Substitutions in a minibinder designed against the toxin CcdB

The target was the toxin CcdB from Burkholderiales. The site was a surface of strands and loops that combined hydrophobic side chains with several arginines.

Target sequence: MPRFDIFVNPNTSARHLLYVDVQSDFVRLSTRWCIPLSRHVPPRAIVQDVQALIEFERQEYVMDTPNLLAVPASLLRQHAGRLSTSDQMIAESCIEFVLRGY

Starting 94-residue minibinder: SEEEAVAKAKALVEKYANGSFAEIEAELKKNGDDDIYYLAYQDYEDAVIDQAVKLGKVSQLEAVKNLAKVLEIIEKNQDKSTAELVELAIKELQ

Modelled complex:
């Protein structure tokens, strides 16, 4: 499964419909580290450097990097799409900041 | 606090699950809680969509692809009951 693919969250919540798979393709385990995509709630501000606004399927989502989690690979069945190249770079920057602080 | 605002919005949507958004708006005005309007509105949208997906047996992929259209229908029909909105949403998600 290519890194940065977007999958449907099997738990039925309209707020958290999507996961971004951010685990390296060289690391093949029974789980994959994912970032949840959540609908943005204006006027709530995102946390700069660790969260980002992205557009997917004509909707704005918060890429909520601080809530990165391990998802069983068997639950990543419904492929919805893929992050753009620019959003992939943003995701990598957010992950690095969460883990290293810079 | 933000945690209090989030909890209050969720409670209002749950309280009026079988009513309408107009009732939620009325209670917000009565309690002077207009500042949580957008939180309550979005929680209400989520509740309508979740119920429509469940009752319509819509695949989650189709729900993602049609989300923008469903949100527009909810916005245009805020005067309708939750049950009516759920029926409209099912039609749009299919």
């Amino acid at each position: 499964m290519p890194r940065f693919d977007i999958f449907v969250n099997p738990n039925t919540s309209a707020r958290h419909l999507l996961y971004v798979d951010v685990q390296s393709d060289f690391v093949r385990l029974s789980t994959r580290w994912c970032i949840p995509l959540s609908r943005h709630v204006p006027p709530r501000a995102i946390v700069q450097d660790v969260q980002a606004l992205i557009e997917f399927e004509r909707q704005e989502y918060v890429m909520d990097t601080p809530n990165l989690l391990a998802v069983p690979a068997s639950l990543l069945r419904q492929h919805a799409g893929r992050l753009s190249t620019s959003d992939q770079m943003i995701a990598e920057s957010c992950i690095e900041f969460v883990l290293r602080g810079y | 606090s933000e945690e209090e605002a989030v909890a209050k919005a969720k409670a209002l949507v749950e309280k009026y699950a079988n009513g309408s958004f107009a009732e939620i708006e009325a209670e917000l005005k009565k309690n002077g809680d207009d500042d949580i309007y957008y939180l309550a509105y979005q929680d209400y949208e989520d509740a309508v969509i979740d119920q429509a997906v469940k009752l319509g047996k819509v695949s989650q992929l189709e729900a993602v692809k049609n989300l923008a259209k469903v949100l527009e229908i909810i916005e245009k029909n805020q005067d309708k009951s939750t049950a009516e909105l759920v029926e409209l949403a099912i039609k749009e998600l299919q």

All structures and binding outcomes reported here were computed, and none was measured. In the starting model, binder helix 3 set acidic side chains against target R15 and R39, helix 1 reached target R44, and helix 4 covered target V8, L17 and L18. Each round altered the parent, meaning the best binder so far, and was judged against it.

Round 1. L39Y and D50E changed helix 3, where L39 had no stable target contact and D50 touched target S13 and hydrogen-bonded to the target A14 backbone. Given these substitutions, the binder was predicted to bind better, and both were carried forward. E50 kept the hydrogen bond and lay along target T12 to A14, while Y39 only grazed target R44. Binder Q42 gained a hydrogen bond to the target R39 backbone. Glutamate's longer reach may have helped, although neither change was tested alone.

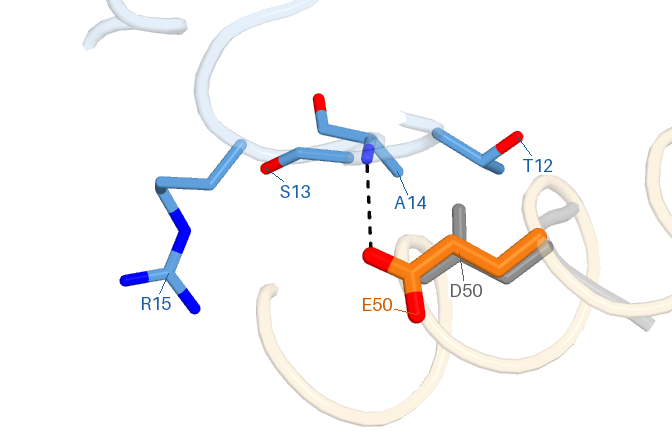
D50E beside target T12 to R15, with the old side chain gray, the new one orange and target residues blue. These views use one predicted model apiece and draw its polar contacts as dashes; a bond that most other predictions lack is treated as absent in the text.

Round 2. Q42Y, D46I and Q60W replaced polar residues. Q42 had hydrogen-bonded to target R15 and R39, D46 had formed salt bridges with both, and Q60 had contacted target V8, N9 and T12. Predicted affinity rose, and the variant became the parent. Y42 lay against target R39, V41 and P42, and I46 brushed target T12, L17 and R39. W60 covered target V8 and T12, retaining a hydrogen bond to the target N9 backbone. Together, the substitutions probably buried enough nonpolar surface to outweigh the lost salt bridges.

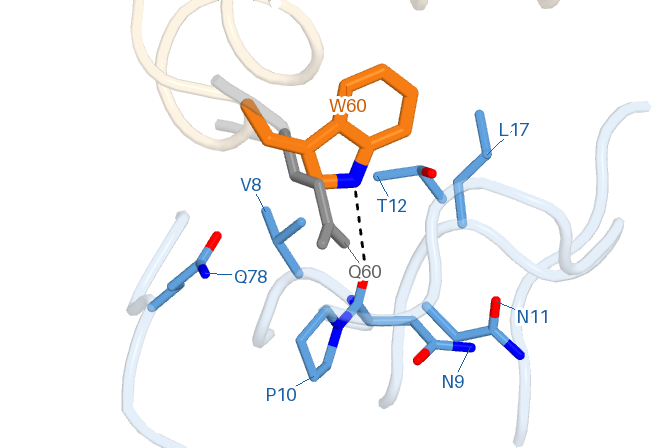
Q60W with target V8 to T12, L17 and Q78.

Round 3. Y39I and D43W replaced a tyrosine resting on target V41 and an aspartate paired with target R15. As far as modelled binding went, the pair was strongly detrimental, and it was discarded. I39 scarcely reached target V41, and W43 leaned on target R15 with no salt bridge. Binder W60 also lost its hydrogen bond. Packing against the arginine may have been a poor substitute for balancing its charge.

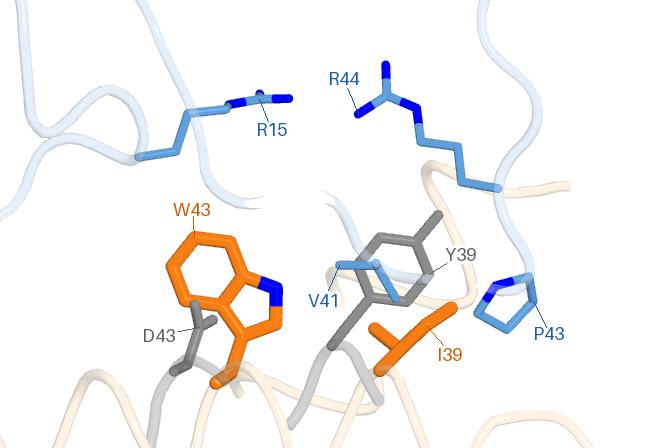
Y39I and D43W with target R15, V41, P43 and R44.

Round 4. E2M and Y39N altered the binder's salt-bridge partner for target R44 and its contact with target V41, respectively. For predicted binding, the combination was harmful, so the parent stayed. M2 touched target R15 instead, and N39 hydrogen-bonded to that arginine while still touching target V41. These contacts apparently did not repay the loss of an ion pair and an aromatic ring.

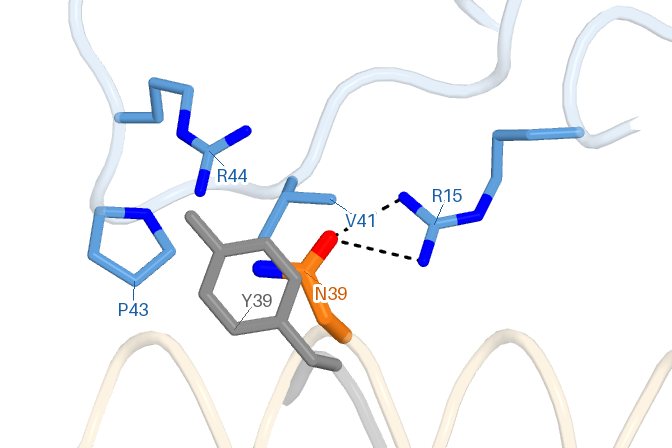
Y39N with target R15, V41, P43 and R44.

Round 5. Y42T was combined with A68I. Y42 had lain across target R39, V41 and P42, and A68 against target R58. The pair, which greatly worsened computed binding, was dropped. No reliable bound arrangement emerged, so new contacts could not be assigned. Threonine probably covered less surface than the ring, and isoleucine may have crowded a close approach to the target.

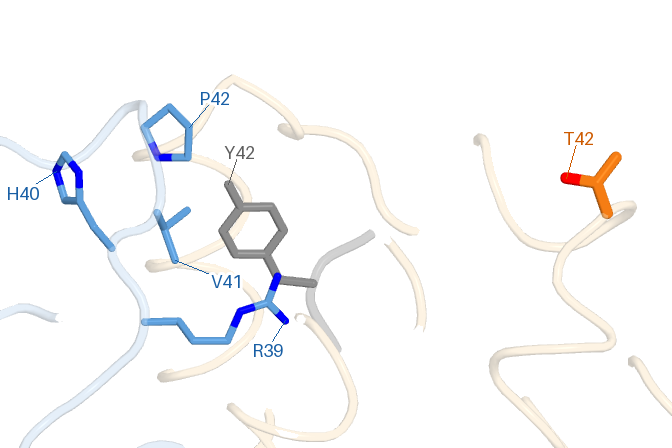
Y42T laid onto the parent's pose, with target R39 to P42.

Round 6. Y38P, Y39W and L67H replaced residues touching target P42 and P43, target V41 and target Q59, respectively. With these changes the binder was expected to bind far worse, and none was kept. Its position on the target was uncertain. Proline lacks the backbone amide hydrogen that a helix uses and may have distorted helix 3, though the other substitutions could also have contributed.

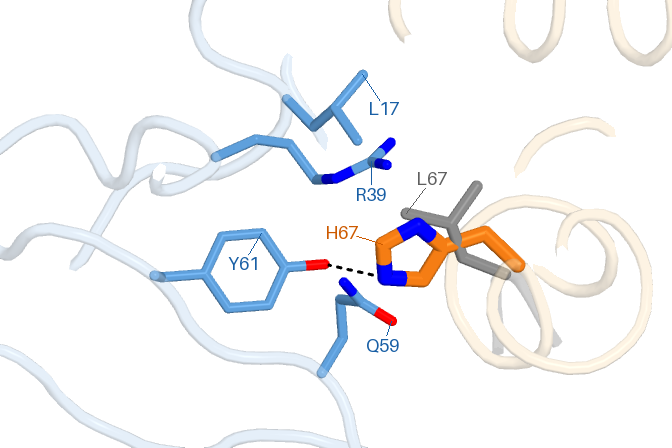
L67H with target L17, R39, Q59 and Y61.

Round 7. E27D in helix 2 and Y41L in helix 3 changed residues with no persistent target contact. Predicted affinity rose sharply, and the variant became the parent. Neither new residue engaged the target steadily. Elsewhere, binder Y39 gained a hydrogen bond to target R44, binder Y42 one to the target H40 backbone, and binder E72 a salt bridge with target R58, while some packing was lost. The helices may have settled differently, but direct contacts at the substituted positions did not explain the gain.

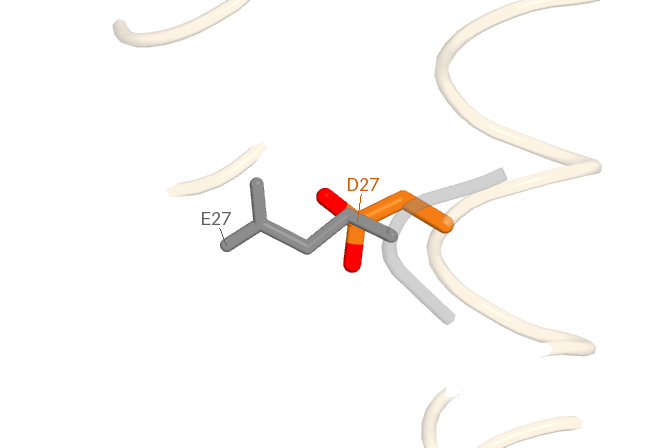
E27D with the old binder laid onto the new pose and no target residue near enough to draw.

Round 8. Y39R and E45Y replaced a tyrosine contacting target R15, V41 and R44 and a glutamate paired with target R39. In terms of computed binding, they were highly detrimental, and the parent was retained. The complex could not be modelled with confidence. Adding a positive charge and removing a negative one probably suited this arginine-rich surface poorly.

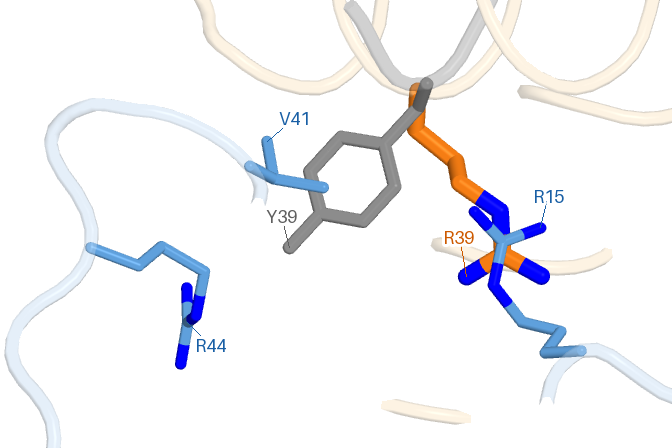
Y39R laid onto the parent's pose, with target R15, V41 and R44.

Round 9. D43L was paired with L61Y. D43 had formed a salt bridge with target R15, and L61 had sat among target V8, Q78 and A80. For predicted binding, the pair was very harmful, and it was set aside. No dependable placement was found. Leucine could not supply the charge pairing, and tyrosine may have been too large for the space at binder position 61.

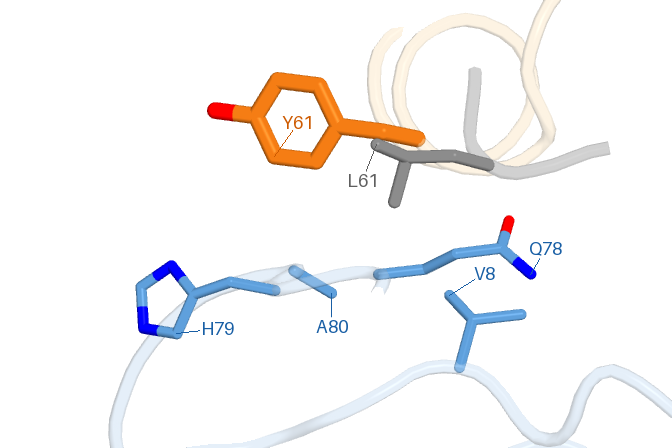
L61Y laid onto the parent's pose, with target V8 and Q78 to A80.

Round 10. E2N, D43L and E45N neutralized the binder's partners for target R44, R15 and R39, respectively. This set, which weakened modelled binding severely, was not adopted. The variant had no well-defined position on the target. Lost charge complementarity was the simplest inference, although the share of each salt bridge remained unknown.

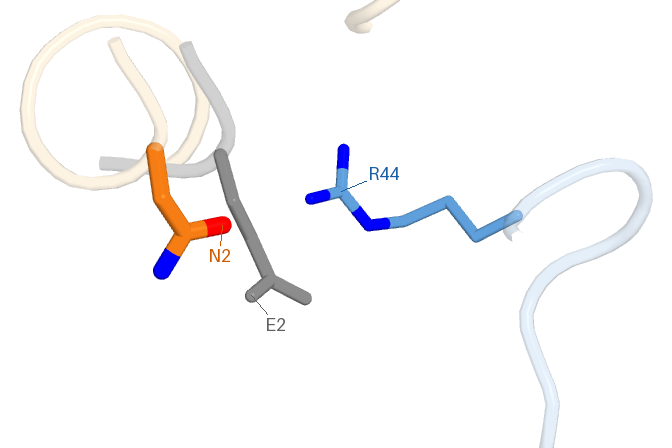
E2N laid onto the parent's pose, with target R44.

Round 11. W60L and L67W swapped residue types within helix 4. W60 had contacted target V8, N9, T12 and L17, and L67 had touched target R39 and Q59. Given the swap, the binder was predicted to bind far worse, and the parent stood. L60 still met target V8 and T12 but lost the contact with target L17 and the hydrogen bond to target N9. W67 lay against target L17 and R39, where the ring apparently could not make up for its removal from position 60.

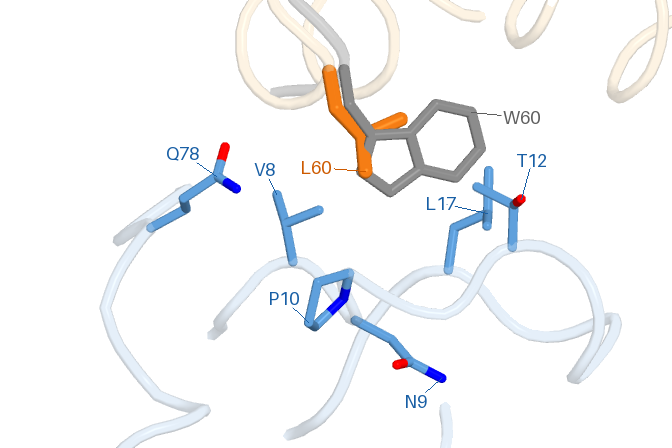
W60L with target V8, N9, P10, T12, L17 and Q78.

Round 12. Y42I, E45G and L71A each shortened a side chain. Y42 had contacted target R39 to V41, E45 had paired with target R39, and L71 had grazed target R39 and Q59. Computed affinity fell steeply, and the variant was rejected. No trustworthy complex was obtained. The substitutions plausibly stripped away support around target R39, and glycine may also have loosened helix 3.

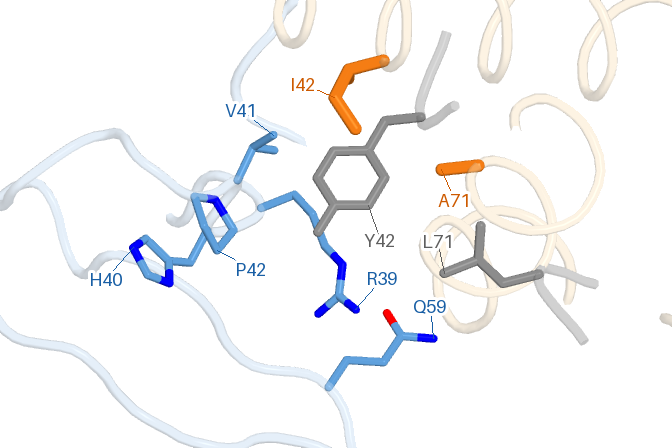
Y42I and L71A with target R39 to P42 and Q59.

Round 13. Y39L, W60K and E72K were made together. Y39 had contacted target R15, V41 and R44, W60 had covered target V8, T12 and L17, and E72 had paired with target R58. As far as predicted binding went, the set was severely detrimental and was discarded. The binding geometry was unresolved. Lysine was probably costly to bury at position 60 and repelled by the target arginine at position 72.

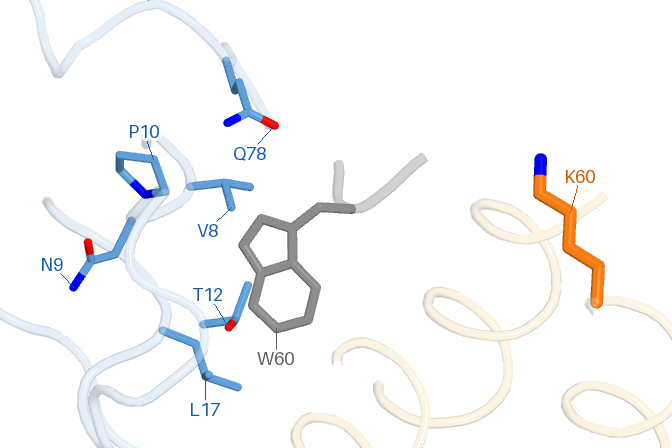
W60K laid onto the parent's pose, with target V8, N9, T12 and L17.

Round 14. K65H and E72R replaced a lysine touching target A80 and the glutamate paired with target R58. For modelled binding, the pair was harmful, and the parent remained. H65 hydrogen-bonded to target E57 and the target A80 backbone, but R72 made no lasting contact. Binder E50 also left target T12, and binder W60 left target V8. These losses, along with the broken salt bridge, seemingly outweighed the histidine's new bonds.

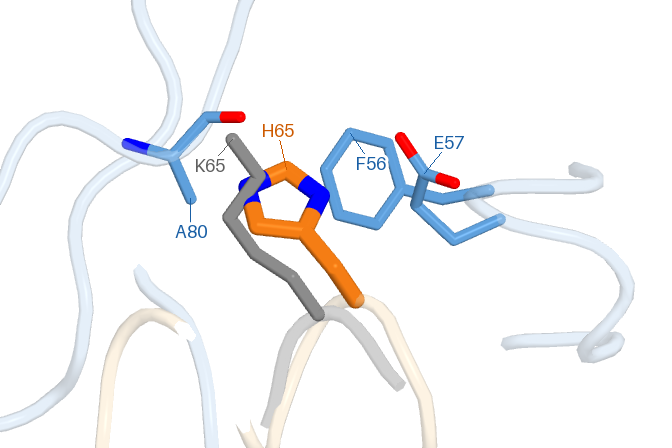
K65H with target F56, E57 and A80.

Round 15. D43P and E50R replaced acidic residues that had engaged target R15 and T12, respectively. The combination, which made expected binding much worse, was dropped. The binder could not be placed reliably. Proline probably disturbed helix 3 as well as removing a salt bridge, and arginine may not have reproduced the hydrogen bond to target T12.

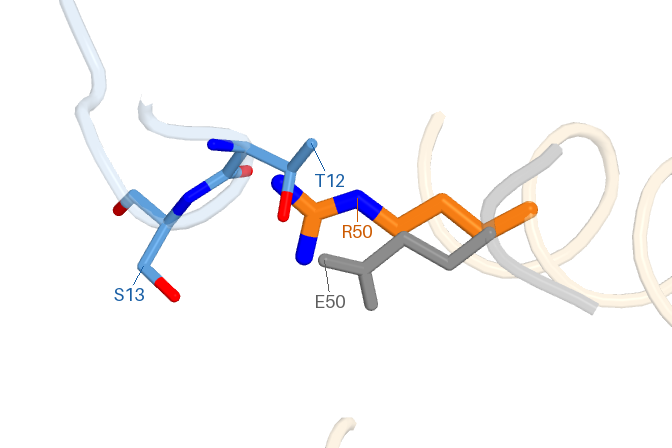
E50R laid onto the parent's pose, with target T12 and S13.

Round 16. E2I and A68E altered the partner of target R44 and the alanine lying against target R58 and Q59. With both in place, the binder was predicted to bind far worse, and neither was kept. No clear binding mode emerged. Although glutamate might in principle pair with target R58, position 68 may have lacked room for it. Loss of the salt bridge at position 2 was another possible cause.

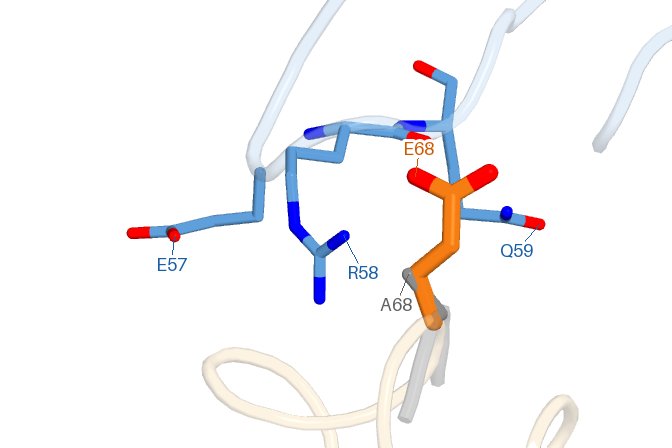
A68E laid onto the parent's pose, with target E57, R58 and Q59.

Round 17. Y42S and A68L replaced the ring contacting target R39 to V41 and the methyl group beside target R58 and Q59. Predicted affinity dropped sharply, leaving the parent unchanged. The modelled complex was too uncertain to interpret. As in round 5, a smaller residue at 42 came with a larger one at 68, so lost packing and crowding were both plausible and could not be separated.

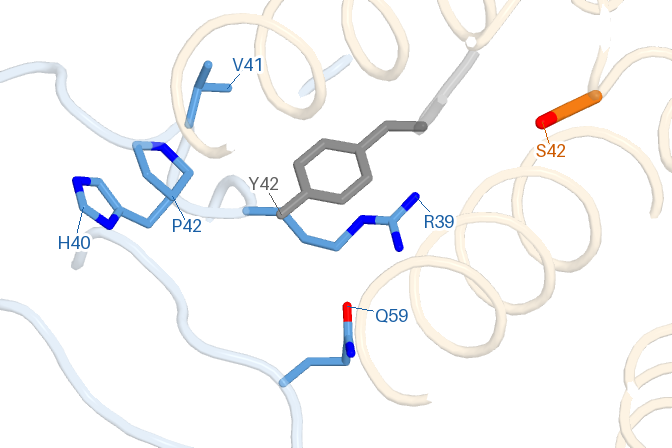
Y42S laid onto the parent's pose, with target R39 to P42 and Q59.

The best design overall came from round 7 and carried E27D, L39Y, Y41L, Q42Y, D46I, D50E and Q60W. Its interface was modelled with confidence, and its predicted binding was far better than that of the starting design.

Final sequence: SEEEAVAKAKALVEKYANGSFAEIEADLKKNGDDDIYYYALYDYEIAVIEQAVKLGKVSWLEAVKNLAKVLEIIEKNQDKSTAELVELAIKELQ

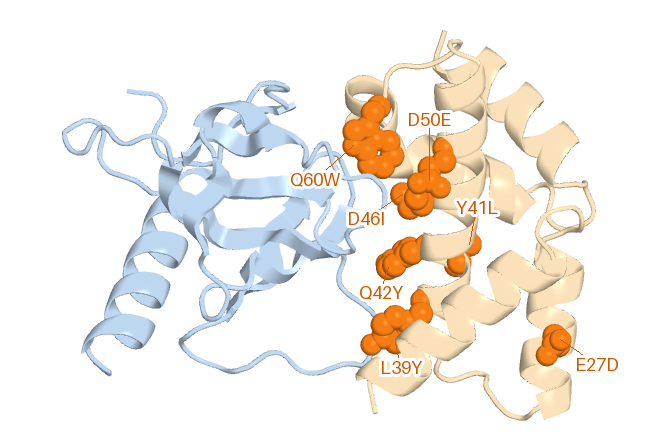
The whole final complex, with the target pale blue, the binder pale orange and side chains that differ from the start as orange spheres.

Overall, the predictions favored nonpolar packing bordered by acidic residues. Binder W60, L61, V64 and I46 together covered target V8, L17 and L18, with the tryptophan also hydrogen-bonding to the target backbone. Binder Y39 and Y42 likewise combined packing with hydrogen bonds around target V41. Binder E2, D43, E45 and E72 paired with target R44, R15, R39 and R58, respectively, and binder E50 reached target T12. Not every salt bridge was needed, since position 46 accepted isoleucine. Away from the interface, the binder pair D27 and L41 was also favored.

The predictions disfavored variants that neutralized or reversed the remaining arginine-paired acids, brought positive charge near the target arginines, replaced the aromatic residues at binder positions 39, 42 or 60, or put proline in helix 3. They also supported keeping a small residue at binder position 68 and leucines at 61 and 67. Because substitutions always came in groups, each of these positional preferences remained an inference.